Scientist: A tryptophan sits among the strands of the site on our target, a NIPSNAP domain-containing protein from Paenibacillaceae. Facing it is an 82-residue minibinder, in which all the substitutions are made.

The target sequence is: MKGRGAMFKCFVEYRIASEHCSAYTQWMKARLVDNPHVHLYEGTEQPGLYVEVWEAATEGAAEQMKKERCDERSAWHEMTCWVPGGPSKVHAWIFRAV

The starting binder is: MTIEEIIKLVLNKIDLPNYEFKINYSKSEDDNSAVLLELYDDDETYYLYLFIRKEDGEITVHVLAEKVDGDELELYAFEFEE

Predicted complex (target, then binder):
């Protein structure tokens, strides 16, 4: 289906340690309020597995989103302390929307 | 194990072993890969996003399943031995 609003998506996927899920949820809920272009999914019967879907109008915007989302100097970096294995276990991928 | 072999294992796990599929998009960085998969059943098209990790002889696949209109998504995880 064409023309779904976003032409590109940036997927950010990771696990959150079970002992940190409460802190993560509170933190992420606040961030989602300020970022309506981001949609969060939790694993079906897989607590602690998350995928963020960032919607972008252009490939350049998606690339900038990925850069900022994954920049160790950004406020987003804070959540990597809750990820088993640290920041290297947070993965981001850009796809053209279908 | 190839990307196509991993895809077939995943389709079997989600009870779709005989679906025709097409790799729409794939990208690899180090031991990680991301695949956008199109599945065909009659006139229906289904989309799966596979995030594949290879580590220490094990393959982990996180699967985000998107219906044609994108209104429903489910996230699964599967592990296989290489």
């Amino acid at each position: 289906m064409k023309g779904r609003g976003a032409m590109f998506k940036c997927f950010v996927e990771y696990r959150i340690a079970s002992e940190h899920c409460s802190a993560y949820t509170q933190w992420m809920k606040a961030r989602l309020v300020d970022n309506p272009h981001v949609h969060l999914y939790e694993g079906t019967e897989q607590p602690g597995l998350y995928v963020e879907v960032w919607e972008a109008a252009t490939e350049g915007a998606a690339e900038q989103m990925k850069k900022e989302r994954c920049d160790e100097r950004s406020a987003w970096h804070e959540m990597t302390c809750w990820v088993p294995g640290g920041p290297s276990k947070v993965h981001a991928w850009i796809f053209r929307a279908v | 194990m190839t990307i196509e072999e991993i895809i077939k294992l995943v389709l079997n796990k989600i009870d779709l072993p005989n679906y025709e599929f097409k790799i729409n998009y794939s990208k690899s960085e180090d031991d990680n890969s991301a695949v956008l998969l199109e599945l065909y059943d009659d006139d229906e098209t289904y989309y799966l996003y596979l995030f594949i990790r290879k580590e220490d002889g094990e393959i982990t696949v996180h699967v985000l399943a998107e219906k044609v209109d994108g209104d429903e998504l489910e996230l699964y995880a599967f592990e296989f031995e290489e």

Colleague: That tryptophan is the target's Trp93, which lies alongside its Phe95 and Phe11. Every structure and every effect on binding here comes from a prediction model rather than a laboratory test. Each trial builds on the best design so far, the incumbent, and is compared with it.

Scientist: Where does E66Y stand relative to the incumbent in binding the target?

Colleague: Far behind, by prediction. The binder's Glu66, in its fourth strand, only grazes the target's Arg4, yet with tyrosine there the model cannot place the binder reliably. Losing a negative charge near that arginine may matter, but so faint a contact hardly explains the drop.

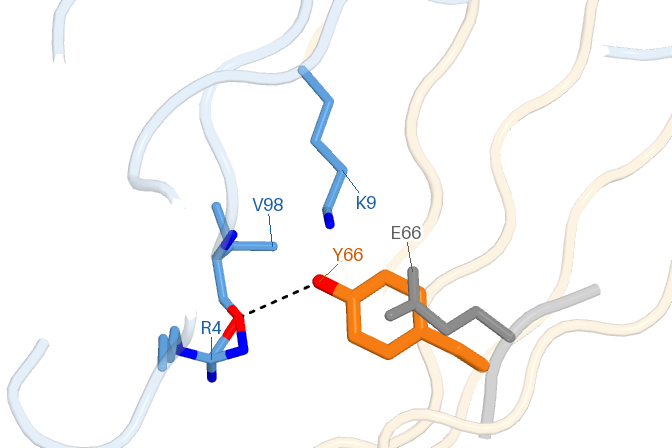
E66Y near the target's Arg4, Lys9 and Val98, with the old side chain gray, the new one orange and target residues blue. Throughout, dashed lines are the polar contacts of just the one model drawn; the discussion ignores those that don't recur across predictions.

Scientist: What does E29R do to binding?

Colleague: It greatly weakens predicted binding. Glu29, in the binder's first strand, rests against the target's Trp93, and the arginine variant has no dependable docked position. A longer, positive side chain may be unwelcome with the target's Lys66 nearby.

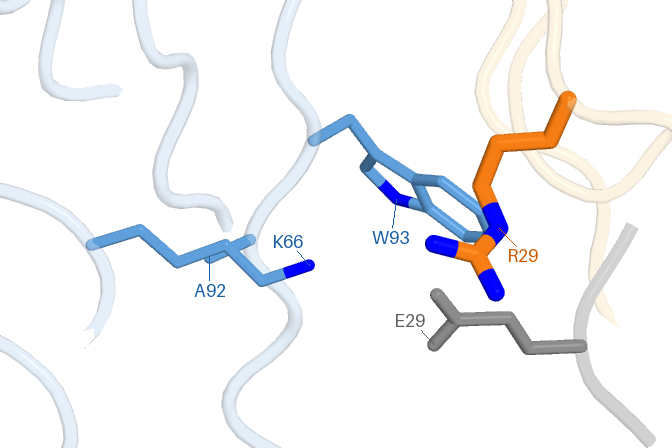
E29R laid onto the earlier design's pose, with the target's Lys66, Ala92 and Trp93.

Scientist: How would you describe the impact of R53D+E74D?

Colleague: Negligible, the model suggests. In the binder's third strand, Arg53 forms a salt bridge with the target's Glu13 and hydrogen-bonds to its His91. Asp53 pairs with the target's Lys89 instead, so one charge pair may compensate for another. In the binder's fifth strand, Asp74 gives up glutamate's light touch on the target's Thr44. The binder's Leu64 also leaves the target's Tyr41, and its Leu75 loses a backbone hydrogen bond to Thr44. The incumbent stays.

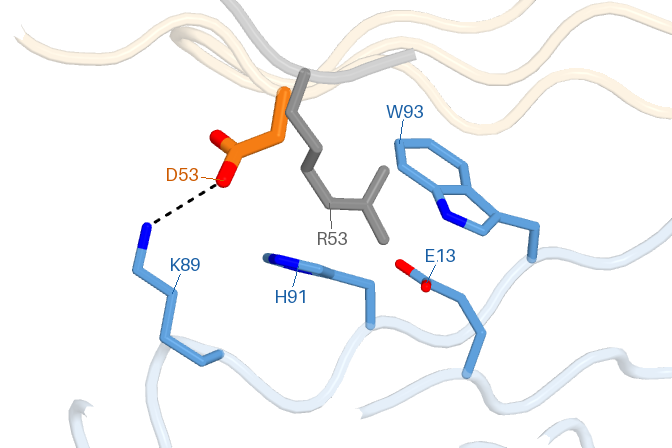
R53D with the target's Glu13, Lys89, His91 and Trp93.

Scientist: Does D69E leave affinity intact?

Colleague: Yes, predicted affinity is about the same, and the substitution is not kept. The binder's Asp69 sits in a loop and just brushes the target's Arg4. Glutamate retains the charge and makes no lasting contact, so little seems to be at stake.

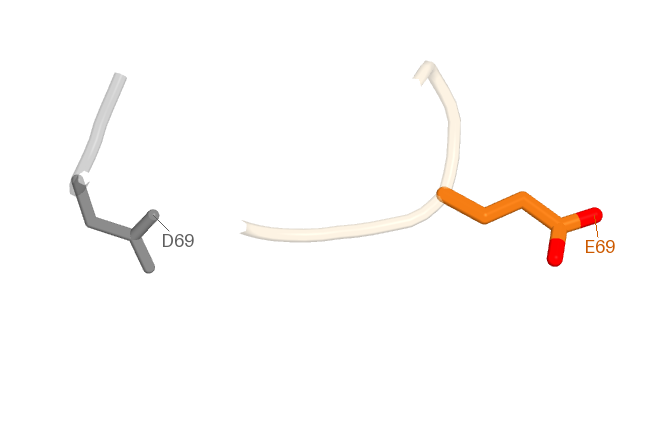
D69E with the old binder laid onto the new pose and no target residue close enough to draw.

Scientist: Is N32R worth pursuing for binding?

Colleague: No, it is predicted to bind far worse. Asn32, in the binder's second strand, lies against the target's Trp93, and with arginine the model finds no convincing complex. Arginine can stack on a tryptophan, but this spot may only have room for something compact.

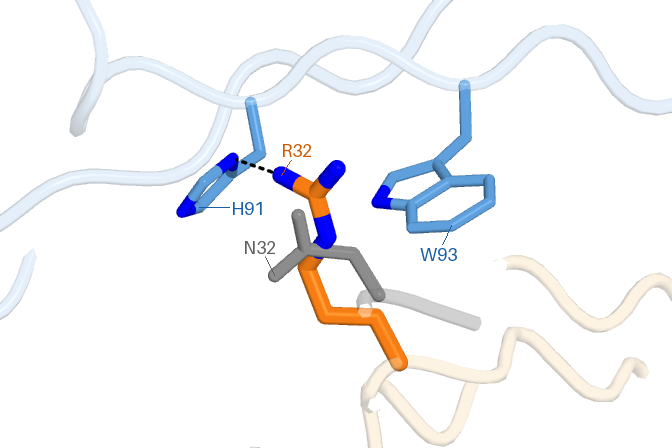
N32R beside the target's His91 and Trp93.

Scientist: Is binding better after Y47R, or not?

Colleague: Not. It is expected to be worse. The ring of Tyr47, in the binder's third strand, covers the target's Val98. Arginine hydrogen-bonds to that valine's backbone instead, and the binder's Leu64 loses the target's Tyr41. An exposed hydrogen bond competes with water and probably does not repay the lost nonpolar contact.

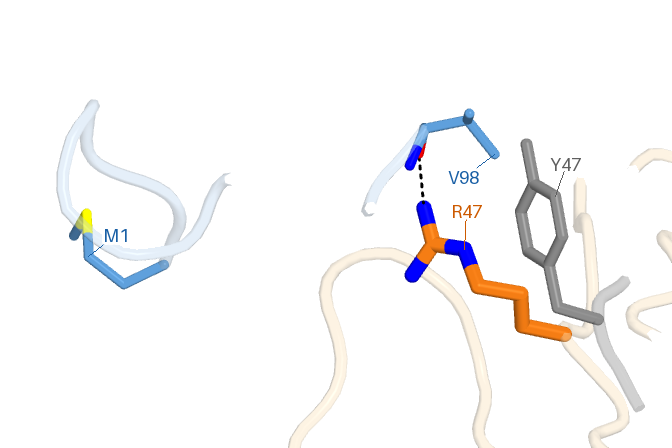
Y47R with the target's Met1 and Val98.

Scientist: How does E74R+Y76A compare with the incumbent?

Colleague: It falls far behind in the prediction, with no trustworthy arrangement of the two chains. The binder's Glu74 skims the target's Thr44, while its Tyr76 leans on the same residue. A charge is reversed and a ring removed together, so neither can be singled out.

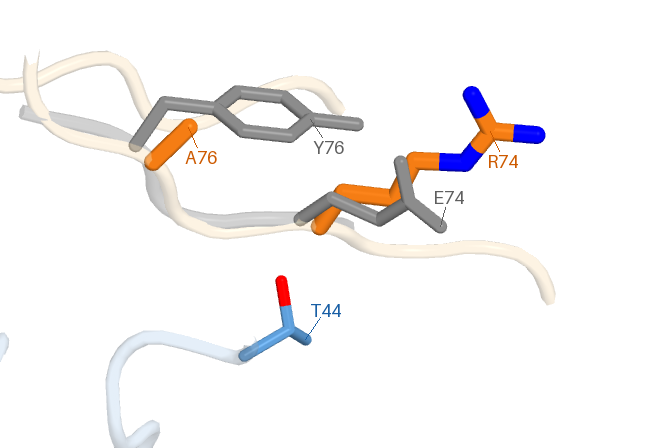
E74R+Y76A around the target's Thr44.

Scientist: What does A34R do to binding?

Colleague: It sharply weakens computed binding, leaving the docking uncertain. Ala34, in the binder's second strand, nestles against the target's Trp93 and Phe95. A methyl group lets those rings come close, whereas a long, charged arginine would probably hold them off.

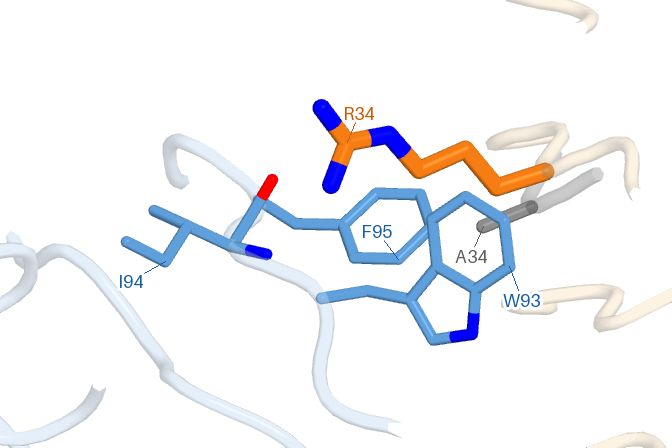
A34R facing the target's Trp93, Ile94 and Phe95.

Scientist: And the impact of Y49D+L64M?

Colleague: Strongly negative in the model, which no longer settles on a complex. The binder's Tyr49 contacts the target's Phe11 and Phe95, and its Leu64 contacts the target's Phe11 and Tyr41. Putting aspartate against aromatic rings looks costlier than exchanging leucine for methionine, but the trial does not separate them.

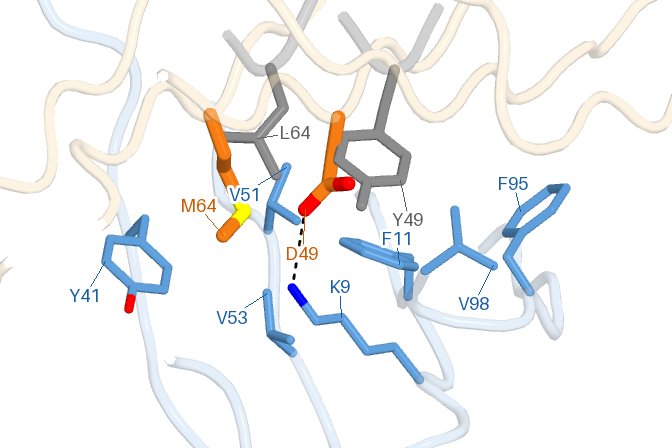
Y49D+L64M with target residues including Phe11, Tyr41 and Phe95.

Scientist: Does Y76K leave affinity intact?

Colleague: No, predicted affinity actually rises a great deal, and this becomes the incumbent. Where the binder's Tyr76 presses on the target's Thr44, lysine only lightly touches Thr44, Gln46 and Leu49. The binder's Glu74 now hydrogen-bonds to Thr44, and its Arg53 trades the bond to the target's His91 for bonds to the backbone of the target's Glu13 and Lys89. The binder's Ala77 stops packing against Gln46. Perhaps a flexible side chain lets the sheet seat better, since lysine's own contacts do not explain the gain.

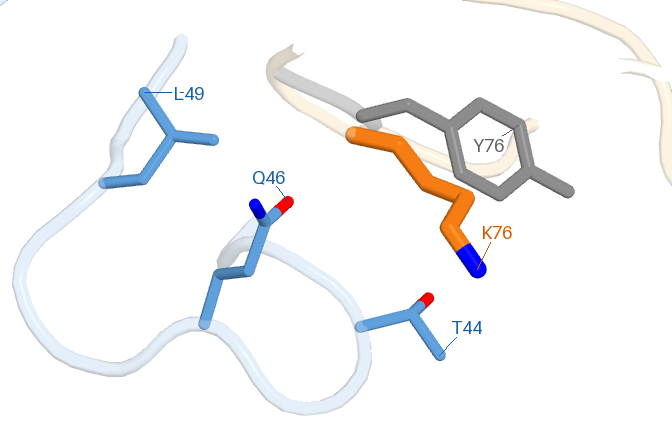
Y76K with the target's Thr44, Gln46 and Leu49.

Scientist: Is L36K worth pursuing for binding?

Colleague: No, its predicted binding is far worse. Lysine still reaches the target's Phe95 from the binder's second strand, as leucine does, but it brings a charge to a nonpolar surface, which is probably costly. The binder's Arg53 returns from the backbone of the target's Lys89 to its His91, and the binder's Leu64 and Glu74 lose their holds on the target's Tyr41 and Thr44, respectively.

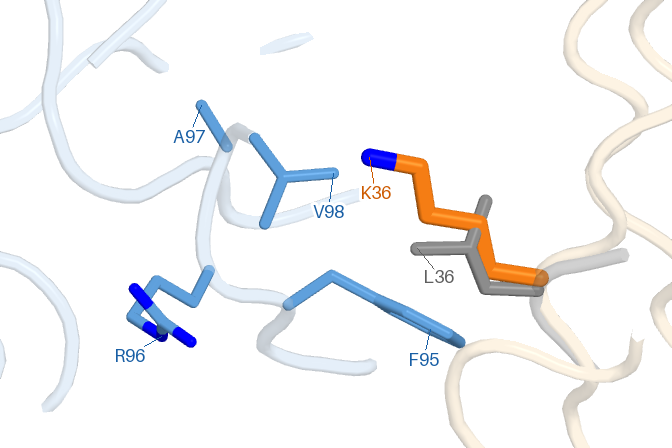
L36K with the target's Phe95, Arg96, Ala97 and Val98.

Scientist: Is binding better after S33L+K76S, or not?

Colleague: No, the prediction is worse. Binder position 33 only grazes the target's Trp93, whether serine or leucine. Ser76 retains just a faint contact with the target's Leu49. The binder's Ala77 packs against the target's Gln46 again, and its Arg53 loses the backbone bonds that came with lysine. That reversal points toward K76S, though S33L may contribute.

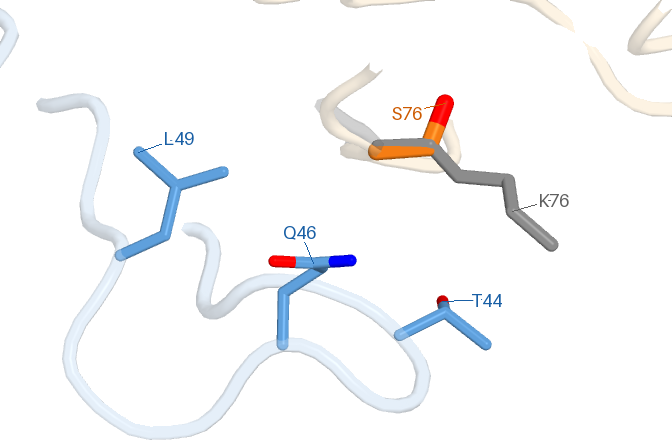
K76S with the target's Thr44, Gln46 and Leu49.

Scientist: Where does Y47M+F51Y stand against the incumbent?

Colleague: Far behind, according to the model, with no credible binding mode. Methionine replaces the binder's ring over the target's Val98. The binder's Phe51, in its third strand, fits against the target's Phe11, Glu13 and Trp93, where an added hydroxyl could be crowded. Either change could be responsible.

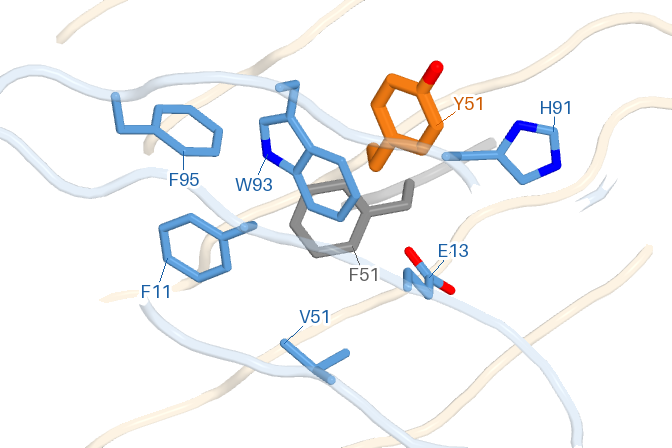
F51Y among target residues including Phe11, Glu13 and Trp93.

Scientist: What does Y25Q+K27Q do to binding?

Colleague: It strengthens predicted binding, and both substitutions join Y76K in the incumbent. In the binder's first strand, Tyr25 lies on the target's Phe95 and Lys27 on its Trp93. The glutamines preserve those contacts and add more. Gln25 touches the target's Arg96 and hydrogen-bonds to its backbone, while Gln27 reaches Phe95 and bonds to the backbone of the target's Ile94. The binder's Leu36 also gains the target's Val98. Amides can both donate and accept hydrogen bonds, which plausibly suits this strand's available backbone, but the credit belongs to the pair.

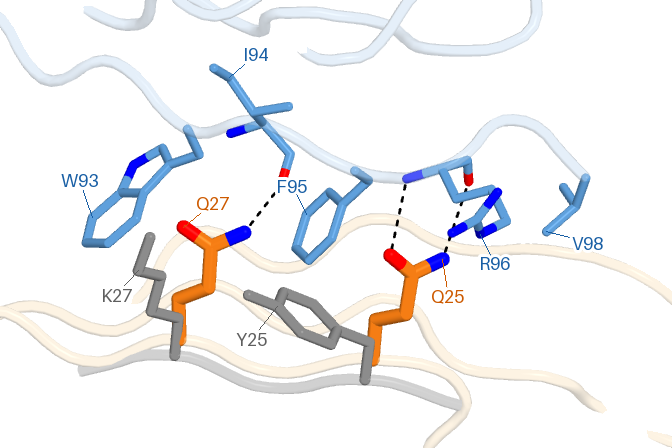
Y25Q+K27Q along the target's Trp93, Ile94, Phe95 and Arg96.

Scientist: How would you describe the impact of E29R+L73F?

Colleague: Very negative by prediction, with the binder's placement left unresolved. Its Glu29 normally meets the target's Trp93, and its Leu73, in the fifth strand, meets the target's Tyr41. E29R alone has a similar effect in the starting design, so this says little about phenylalanine.

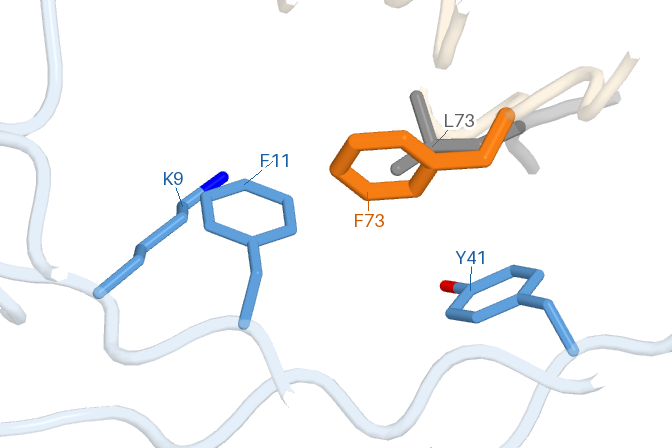
L73F near the target's Lys9, Phe11 and Tyr41.

Scientist: Does E29R+A34G leave affinity intact?

Colleague: No, computed affinity drops steeply, and no reliable complex emerges. Both binder positions face the target's Trp93. Glycine removes the methyl group that also touches the target's Phe95, and it tends to destabilize strands, but E29R could account for the result by itself.

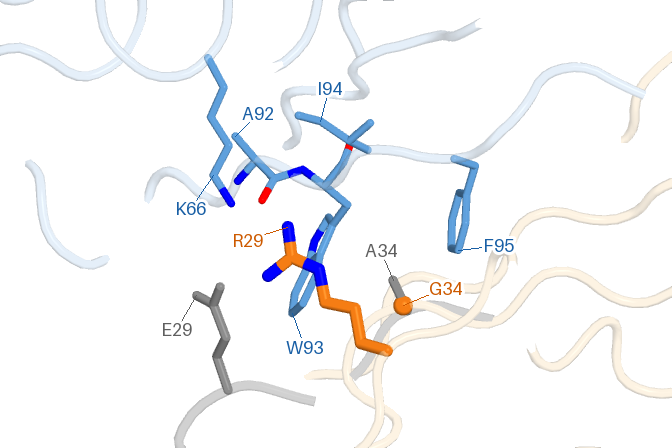
E29R+A34G laid onto the earlier design's pose, with target residues including Lys66, Trp93 and Phe95.

Scientist: Is L73F+A77G worth pursuing for binding?

Colleague: No, it is expected to bind far worse. The binder's Phe73 keeps leucine's contact with the target's Tyr41 and adds the target's Lys9, Phe11 and Val53. Gly77 keeps alanine's backbone hydrogen bond to the target's Gln46. Across the interface, however, the binder's Gln25 lets go of the target's Phe95 and Arg96, although its Gln27 picks up Arg96 and its Phe51 picks up Phe95. The larger ring may be shifting the whole binder.

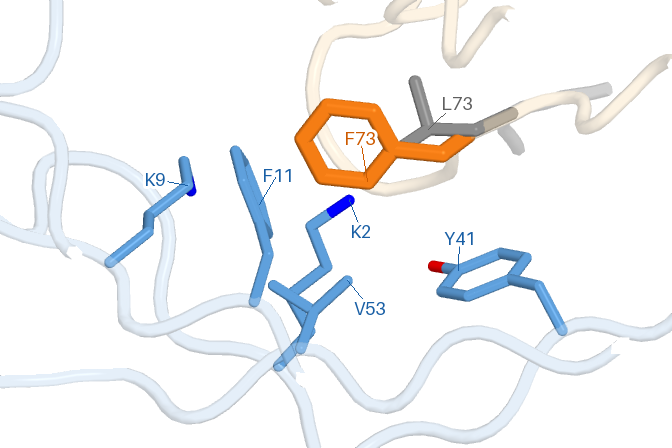
L73F with target residues including Lys9, Phe11, Tyr41 and Val53.

Scientist: Is binding better after D69N+A77G, or not?

Colleague: Not better; the prediction is essentially unchanged, so the incumbent stays. The binder's loop position 69 has no persistent target contact before or after. Gly77 loses the bond to the target's Gln46 and only skims that residue and Leu49. The binder's Lys76 slips off the target's Thr44, while its Phe51 gains the target's Val51. Since A77G is tolerated here, L73F is the likelier cause of the previous drop.

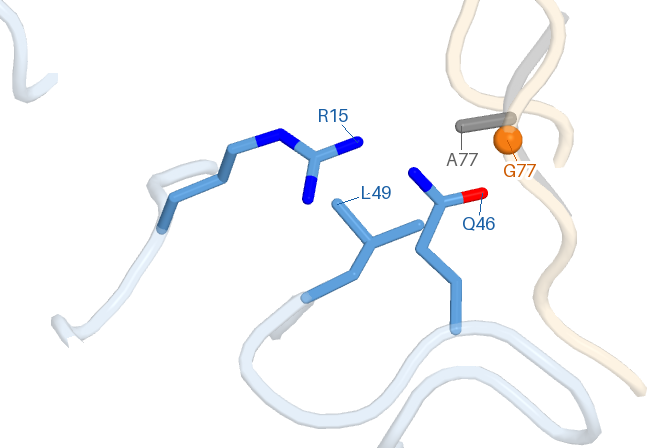
A77G with the target's Arg15, Gln46 and Leu49.

Scientist: Which design comes out best overall?

Colleague: The one carrying Y25Q+K27Q+Y76K. It is predicted to bind far better than the start, and its modelled interface is confident.

Its sequence is: MTIEEIIKLVLNKIDLPNYEFKINQSQSEDDNSAVLLELYDDDETYYLYLFIRKEDGEITVHVLAEKVDGDELELKAFEFEE

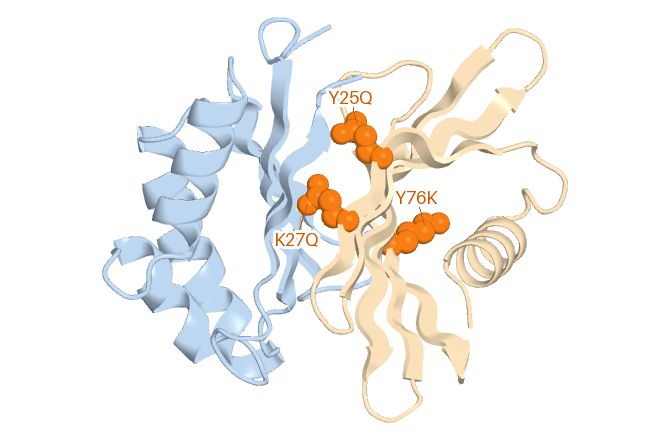
The final complex, with the target pale blue, the binder pale orange and side chains that differ from the start as orange spheres.

Scientist: So what does this target want from a binder?

Colleague: The predictions favor a close, largely nonpolar fit over the target's Phe11, Tyr41, Trp93, Phe95 and Val98. The binder supplies it with small Ala34, aliphatic Leu36, Leu64 and Leu73, and aromatic Tyr47, Tyr49 and Phe51, though several of these are probed only in pairs. At one edge, the predictions favor glutamines together at binder positions 25 and 27, bonding to the target's backbone. At the other, they favor lysine over tyrosine at 76, beside Leu75 and its backbone bond to the target's Thr44. Binder positions 53, 69 and 77 appear more forgiving.

The changes to avoid, by prediction, are arginine at binder positions 29, 32, 34 and 47, lysine at 36, tyrosine at 66 and probably phenylalanine at 73. In these models, extra contacts count for little when a substitution brings bulk or charge against the target's aromatic surface.